A protein surface that mixes exposed aromatic rings with charges of both signs poses a double problem: a binder has to cover the greasy parts while leaving each charge either water or a suitable partner. Here that surface belongs to the tail completion protein gp17 from Novosphingobium, and the binder is a helical minibinder of 67 residues.

The target sequence is: METALRRRLMDAAPVTQLTATWEGFPCIFWSVRPDGSPFPAIVLTLVYDDRSQNFAGFNTFRSSRVQIDCYALDYPTVAALREAVIAAVVPEPAAEIQGVRFLRAFINTVVDRGDQTDTGFVHRQLMDITVWHDA

The starting binder is: SRLTTLEMVIFYQAAILVNGPGHPLNARFRRIMQDLFKKMTPAERRDYPRNGDRYVAERAEAMRRAQ

In silico complex, binder last:
């Protein structure tokens, strides 16, 4: 699931049109954003991965809890990036990417948490989502 | 050398996934990854965003099987 979710965002033009690029690719990273990579950027963190069969083994679908951090140097940009990510993840269940079929996502929380860095203030929109998928 | 810089990044990223949230070593592993990112060759820096997810998933699976 982890790799397929990043790929889903990488394939979403509304998202990638808003991110900066690092080494020719949109700034969408798992776990760690490389220092010196530009903003806007997205960092994904797996919070929980339910590998058990749900509902006593009657289906093969899994739920994963993912933290998605959107970063930008101004609030309008980080808000637009957040909304583009929500639109890419939540409303359309038809995506199958790298053998993972995405079914449904829920936004558990959205938190505004700016970070002061050596180069200035960076706006951060932290999303905690639950993603239902097979594989 | 024994491992390329990219292979080391993949190893530590996979270890963070296997360790899970809140593991005490994860902060150290993230710092190590930052240092390694600085040492990546141009080819490795292009390869990581393109293929890194697959490499990490494969490595994490191997780590889980070894446990």
């Amino acid at each position: 699931m982890e790799t397929a979710l990043r790929r889903r965002l990488m394939d979403a033009a509304p998202v990638t049109q808003l991110t900066a690029t690092w080494e020719g690719f949109p700034c969408i990273f798992w776990s760690v954003r490389p220092d010196g990579s530009p903003f806007p950027a997205i960092v994904l963190t797996l919070v929980y991965d339910d590998r058990s069969q749900n509902f006593a083994g009657f289906n093969t679908f899994r739920s994963s809890r993912v933290q998605i951090d959107c970063y930008a140097l101004d609030y309008p940009t980080v808000a637009a990036l957040r909304e583009a990510v929500i639109a890419a993840v939540v409303p359309e269940p038809a995506a199958e990417i790298q053998g993972v079929r995405f079914l449904r996502a829920f936004i558990n929380t959205v938190v505004d948490r700016g970070d002061q860095t050596d180069t200035g203030f960076v706006h951060r929109q932290l999303m905690d989502i639950t993603v239902w998928h097979d594989a | 050398s024994r491992l390329t810089t990219l292979e080391m990044v993949i190893f530590y990223q996979a270890a963070i996934l296997v360790n899970g949230p809140g593991h005490p070593l994860n902060a150290r592993f993230r710092r190590i990854m930052q240092d390694l990112f600085k040492k990546m060759t141009p080819a490795e820096r292009r390869d990581y965003p393109r293929n890194g997810d697959r490499y990490v998933a494969e490595r994490a699976e191997a780590m889980r099987r070894a446990q």

All structures and changes in binding described here are computed, and none has been checked by measurement. Mutations are always in the binder, and each variant is built on the running best and compared with it. At first that is the starting design, which cannot be placed on the target with confidence.

Once Q34R/R46G/P49V is introduced, the binder is predicted to bind more weakly. The mutations add a positive charge to helix 2, remove one from helix 3 and replace a helix 3 proline. Neither this variant nor the start has a reliable placement, so contacts cannot explain the result, and the start remains the running best.

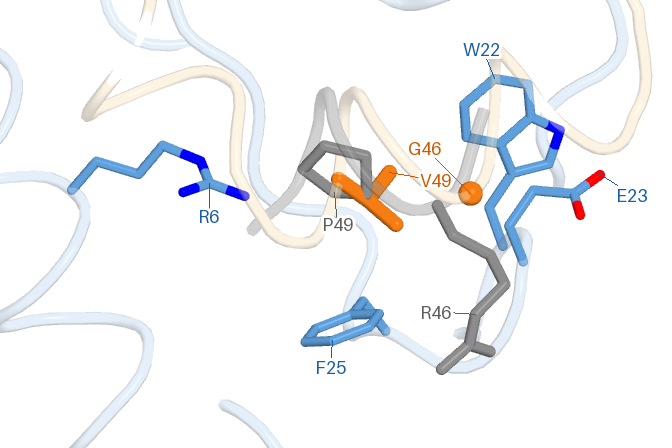
P49V and R46G are shown with old side chains in gray, new ones in orange, and target R6, W22, E23 and F25 in blue. In every panel, a dashed line is a polar contact in that particular model; some don't hold up in repeat predictions, and the text doesn't count them.

Here's what R50E does to this binder: it leaves predicted affinity about the same. The variant does settle into a defined position, where E50 on helix 3 lies against target F25 and makes a backbone hydrogen bond to target R7. A clearer picture of the complex need not mean a better design, and the mutation is not kept.

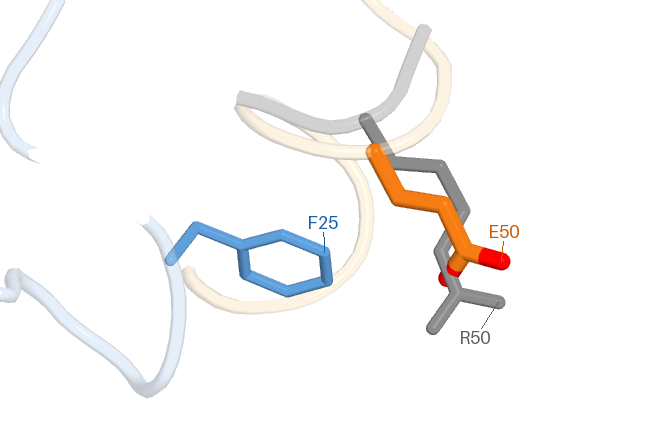
R50E is shown beside target F25.

D47E/P49L is predicted to make the binder more potent than the running best. In the resulting complex, L49 on helix 3 rests against target W22, E23 and F25, while E47 has no lasting contact. Leucine suits an aromatic patch and, unlike proline, supplies a backbone NH to its helix. That makes P49L the likelier contributor, although the pairing prevents a firm assignment. Both mutations are carried forward.

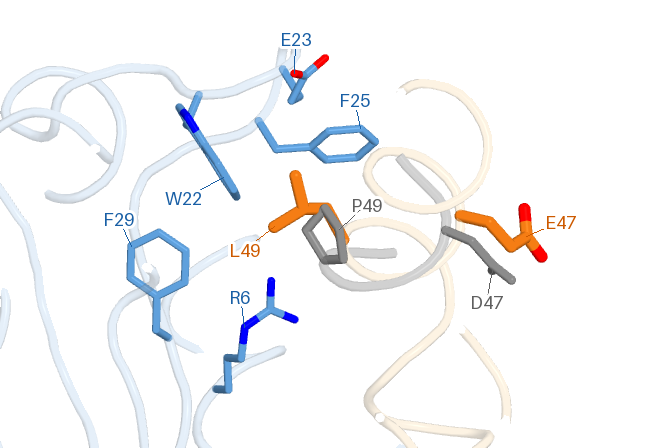
P49L and D47E are shown with target R6, W22, E23, F25 and F29.

Once F37M/R46H is introduced, modelled binding weakens. In the running best, F37 on helix 2 covers target V32 and P34, and R46 on helix 3 lies on target F25 and forms a salt bridge with target E23. The variant has no dependable placement and is dropped. Methionine lacks the broad face of phenylalanine, and histidine is shorter than arginine and mostly neutral, so either could be responsible.

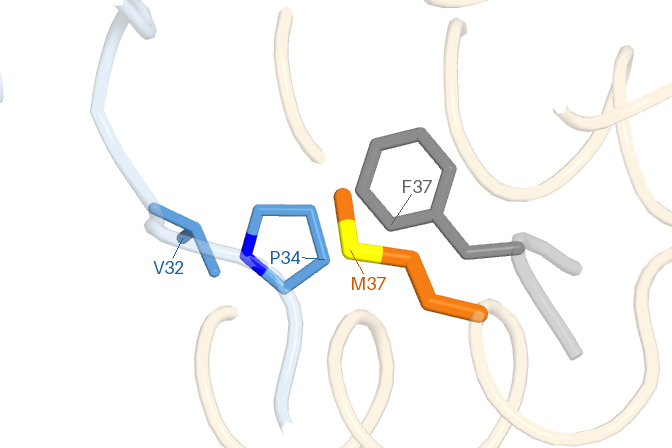
F37M is shown with target V32 and P34.

Here's what N19L does: it raises predicted affinity. Neither asparagine nor leucine at this helix 1 position holds a contact with the target. Elsewhere, binder Q34 comes to rest against target D35, while binder P21 leaves target Y48 and binder V56 leaves target T3. Leucine favors a helix more than asparagine does, so the benefit may come indirectly through the binder's fold or seating. N19L joins the running best.

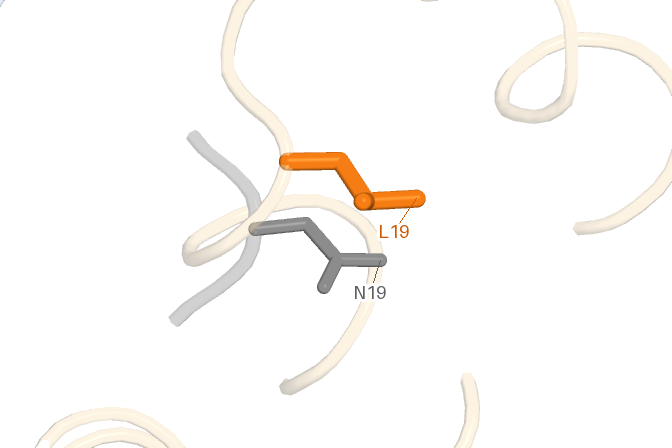
N19L is shown with no target residue near enough to draw.

T5P is expected to render the binder more potent than the running best. Position 5, near the beginning of helix 1, makes no persistent contact before or after, so the interface does not explain the gain. Proline is often tolerated in the first turn of a helix and might stiffen this one. The mutation is kept.

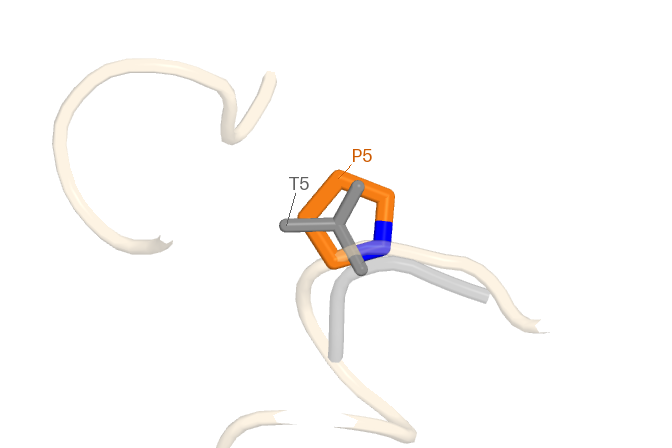
T5P is shown with no target residue within drawing range.

With R30W/Q34M/R54Q in place, the binder is predicted to be far weaker. Beforehand, R30 leans on target V32 and R54 only grazes target T3. Binder Q34 does much more, nestling against target V32, P34 and D35 and hydrogen bonding to the backbone of target R33 and D35 as well as to the D35 side chain. Methionine cannot reproduce that amide chemistry, which may be why the variant has no reliable placement, though the bulky tryptophan or the change at 54 could contribute. The variant is discarded.

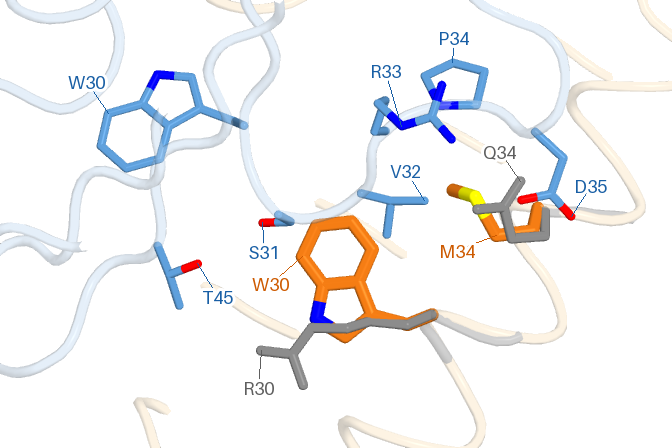
Q34M and R30W are laid onto the earlier design's pose, with target W30 through D35 and T45.

Here's what R50E does to the current running best: it lowers predicted affinity sharply. Arginine and glutamate both lie against target F25 and make the backbone hydrogen bond to target R7, so the contacts offer no explanation. The same mutation was neutral in the starting design, a reminder that an outcome belongs to the sequence in which it is tested. It is not adopted here.

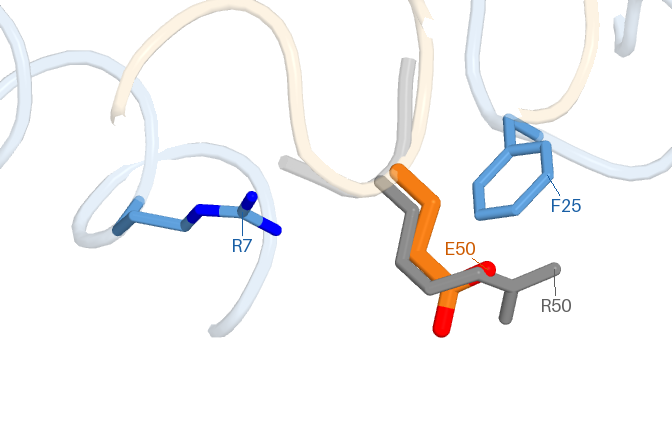
R50E is shown with target R7 and F25.

L17N is predicted to leave the binder less potent than the running best. L17 on helix 1 sits against target L46, whereas asparagine merely brushes target E2 and S31. Binder Q13 gains a hydrogen bond to target S31, but in this setting that apparently fails to repay the lost packing. The running best stands.

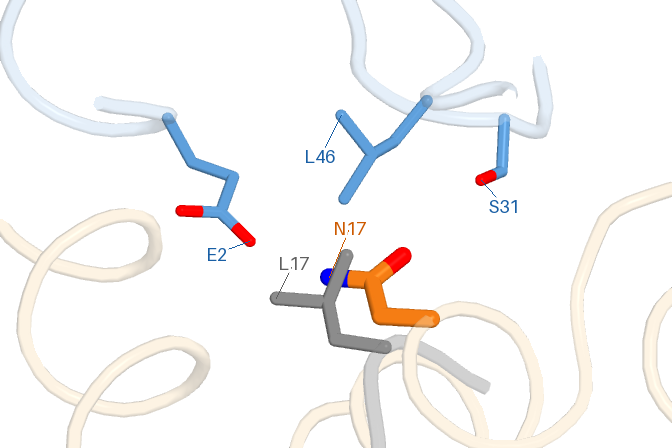
L17N is shown with target E2, S31 and L46.

Once L17N/R50E/R54E is introduced, the binder is predicted to bind more tightly, even though two of these mutations have just done harm separately. This time N17 stays against target L46, and binder Q13 both hydrogen bonds to target S31 and meets target W30. E50 retains the contacts of R50, and E54 only skims target T3 and R7. Packing is lost between binder L49 and target E23, and between binder D53 and target R6.

Replacing two arginines with glutamates makes helix 3 considerably more negative, which may suit target R6 and R7 and let the binder seat a little differently. R54E is not tested alone, however, so the gain belongs to the combination. All three mutations go forward.

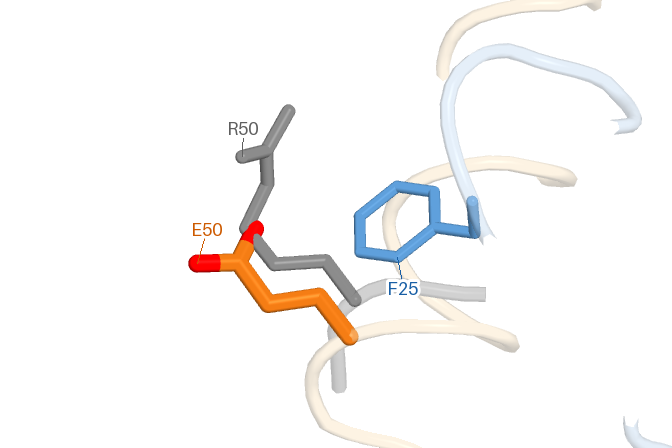
R50E is shown next to target F25.

Here's what D53Y does: it lowers computed affinity. D53 on helix 3 touches target T3 and forms a salt bridge with target R6. Tyrosine instead spreads across target R6, F29 and W30 and hydrogen bonds to the W30 backbone. Meanwhile, binder Q13, N17 and Q34 lose their packing against target W30, L46 and V32, respectively, and binder E54 settles on target T3. The ring's new contacts seem not to compensate for the missing charge pair and the disturbance elsewhere, so D53 stays.

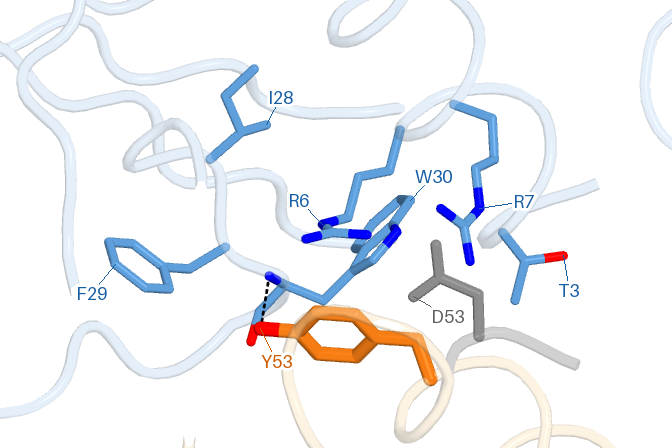
D53Y is shown among target T3, R6, R7, F29 and W30.

Q34E/K38A is expected to make the binder far less potent than the running best. E34 keeps only the contact with target V32, and alanine gives up the light touch of K38 on target D35. Binder Q13 and N17 also lose their packing, while binder P21 picks up target L46. Glutamate has nearly the shape of glutamine but cannot donate side-chain hydrogen bonds, and it brings a negative charge toward target D35. Removing the lysine could worsen that mismatch. Neither mutation is retained.

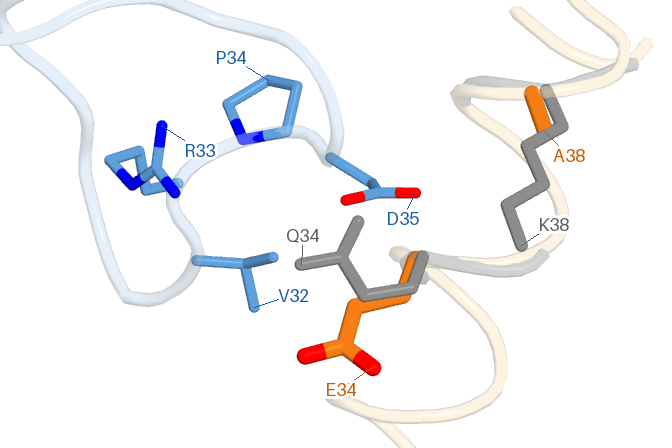
Q34E and K38A are shown with target V32, R33, P34 and D35.

Once F37S is introduced, predicted binding becomes far weaker. The phenyl ring that covers target V32 and P34 gives way to a small polar group, and the binder can no longer be placed with confidence. This single mutation isolates position 37 and suggests that its hydrophobic bulk anchors helix 2 on the target, perhaps supporting the binder's own fold too. F37 stays.

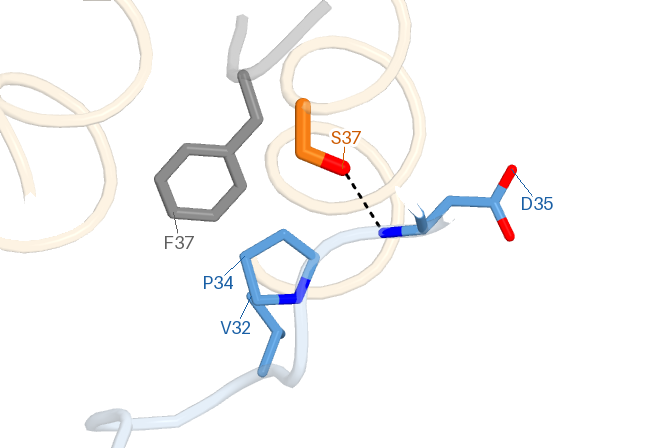
F37S is shown with target V32, P34 and D35.

Here's what P21I does: it keeps predicted affinity essentially unchanged. P21, in a binder loop, rests on target V47, and isoleucine holds that contact while also reaching target T45. The extra packing may be worth little, or may be offset by a more flexible loop. The running best keeps its proline.

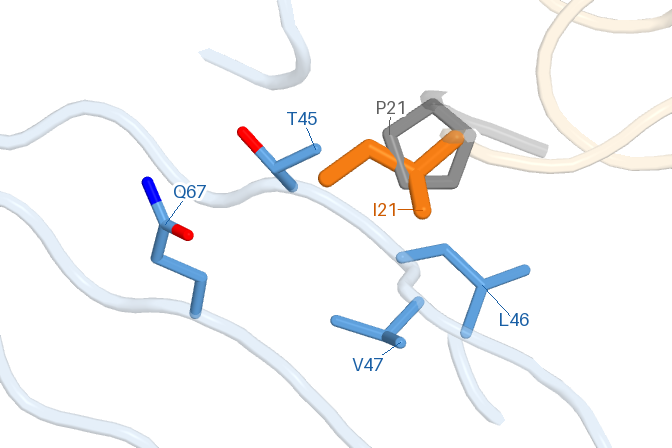
P21I is shown with target T45, L46, V47 and Q67.

E50K/D53N is predicted to render the binder far less potent. K50 makes the same contacts as E50, while N53 stays on target T3 but has no salt bridge with target R6. Farther off, binder N17 leaves target L46, and binder Q34 loses its packing on target V32 and its hydrogen bond to the target D35 side chain, although binder L49 regains target E23. The missing salt bridge is a plausible cause, consistent with D53Y, but the charge reversal at 50 cannot be separated from it. The variant is set aside.

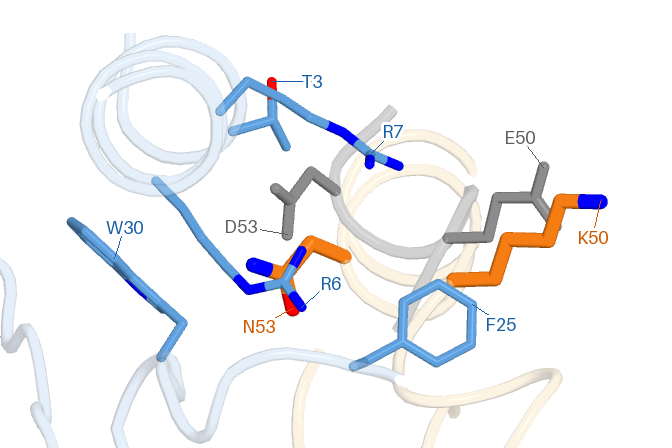
D53N and E50K are shown with target T3, R6, R7, F25 and W30.

Once R46I is introduced, modelled binding is neither appreciably tighter nor weaker. Isoleucine still lies against target F25 but gives up the packing and salt bridge with target E23. That charge pair appears dispensable, perhaps because binder R45 also pairs with E23. In hindsight, this points tentatively to F37M as the trouble in F37M/R46H. With nothing gained, R46 remains.

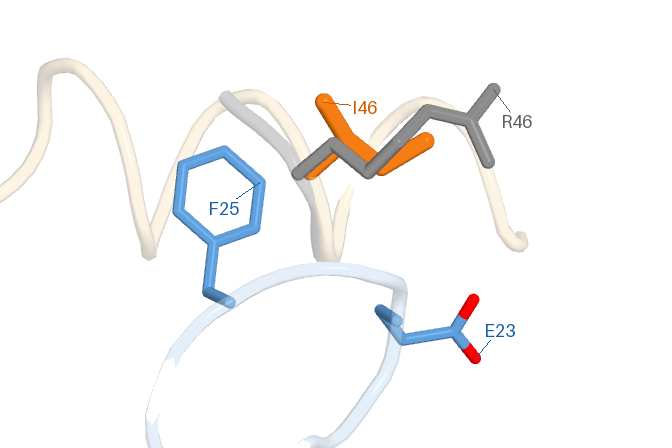
R46I is shown with target E23 and F25.

Here's what R45K/L49V does: it lowers predicted affinity. Lysine preserves the contacts of R45 with target W22 and E23, including the salt bridge. Valine keeps target W22 and F25 and the backbone hydrogen bond to target R6, but falls short of target F29, which leucine reaches. Binder R46 also loses its salt bridge, though R46I suggests that this costs little. Valine's shorter reach and poorer fit to a helix are reasonable suspects, without ruling out the lysine. The variant is not kept.

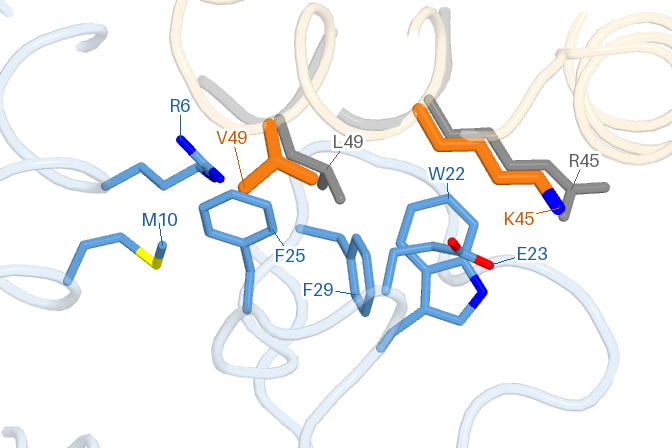
L49V and R45K are shown with target R6, W22, E23, F25 and F29.

The overall best design carries T5P/L17N/N19L/D47E/P49L/R50E/R54E. It is predicted to bind far better than the start, and its interface is modelled with confidence.

Its sequence is: SRLTPLEMVIFYQAAINVLGPGHPLNARFRRIMQDLFKKMTPAERREYLENGDEYVAERAEAMRRAQ

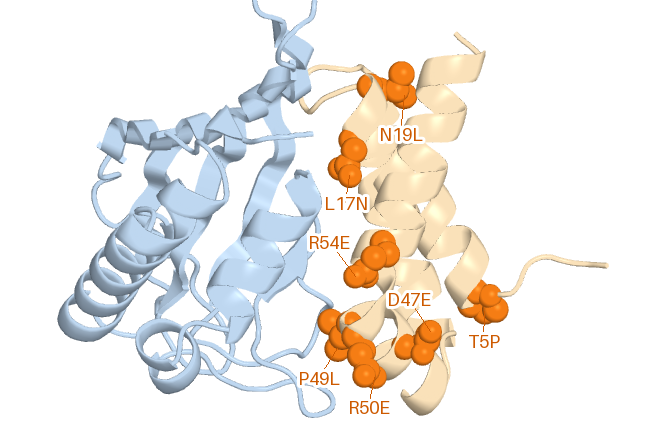
The whole final complex is shown with the target in pale blue, the binder in pale orange, and side chains that differ from the start as orange spheres.

The predictions favor a binder that holds this target in two main regions. Against the target loop from V32 to D35, helix 2 does best with a large hydrophobic ring at 37 and, judging from combined mutations, a neutral hydrogen bond donor such as glutamine at 34. On helix 3, they favor leucine at 49, long enough to span target W22, F25 and F29, and aspartate at 53 to pair with target R6. A positive side chain at binder position 45 meets target E23, while binder Q13 and N17 add contacts from helix 1. Binder positions 21 and 46 tolerate isoleucine, and proline at 5 and leucine at 19 help without steady contact.

The changes to avoid, by the same predictions, are a small polar residue at binder position 37, loss of the amide at 34, loss of the negative charge at 53 and probably a shorter side chain at 49. Asparagine at 17 and glutamate at 50 are favored only as a set with glutamate at 54, and neither is favored on its own.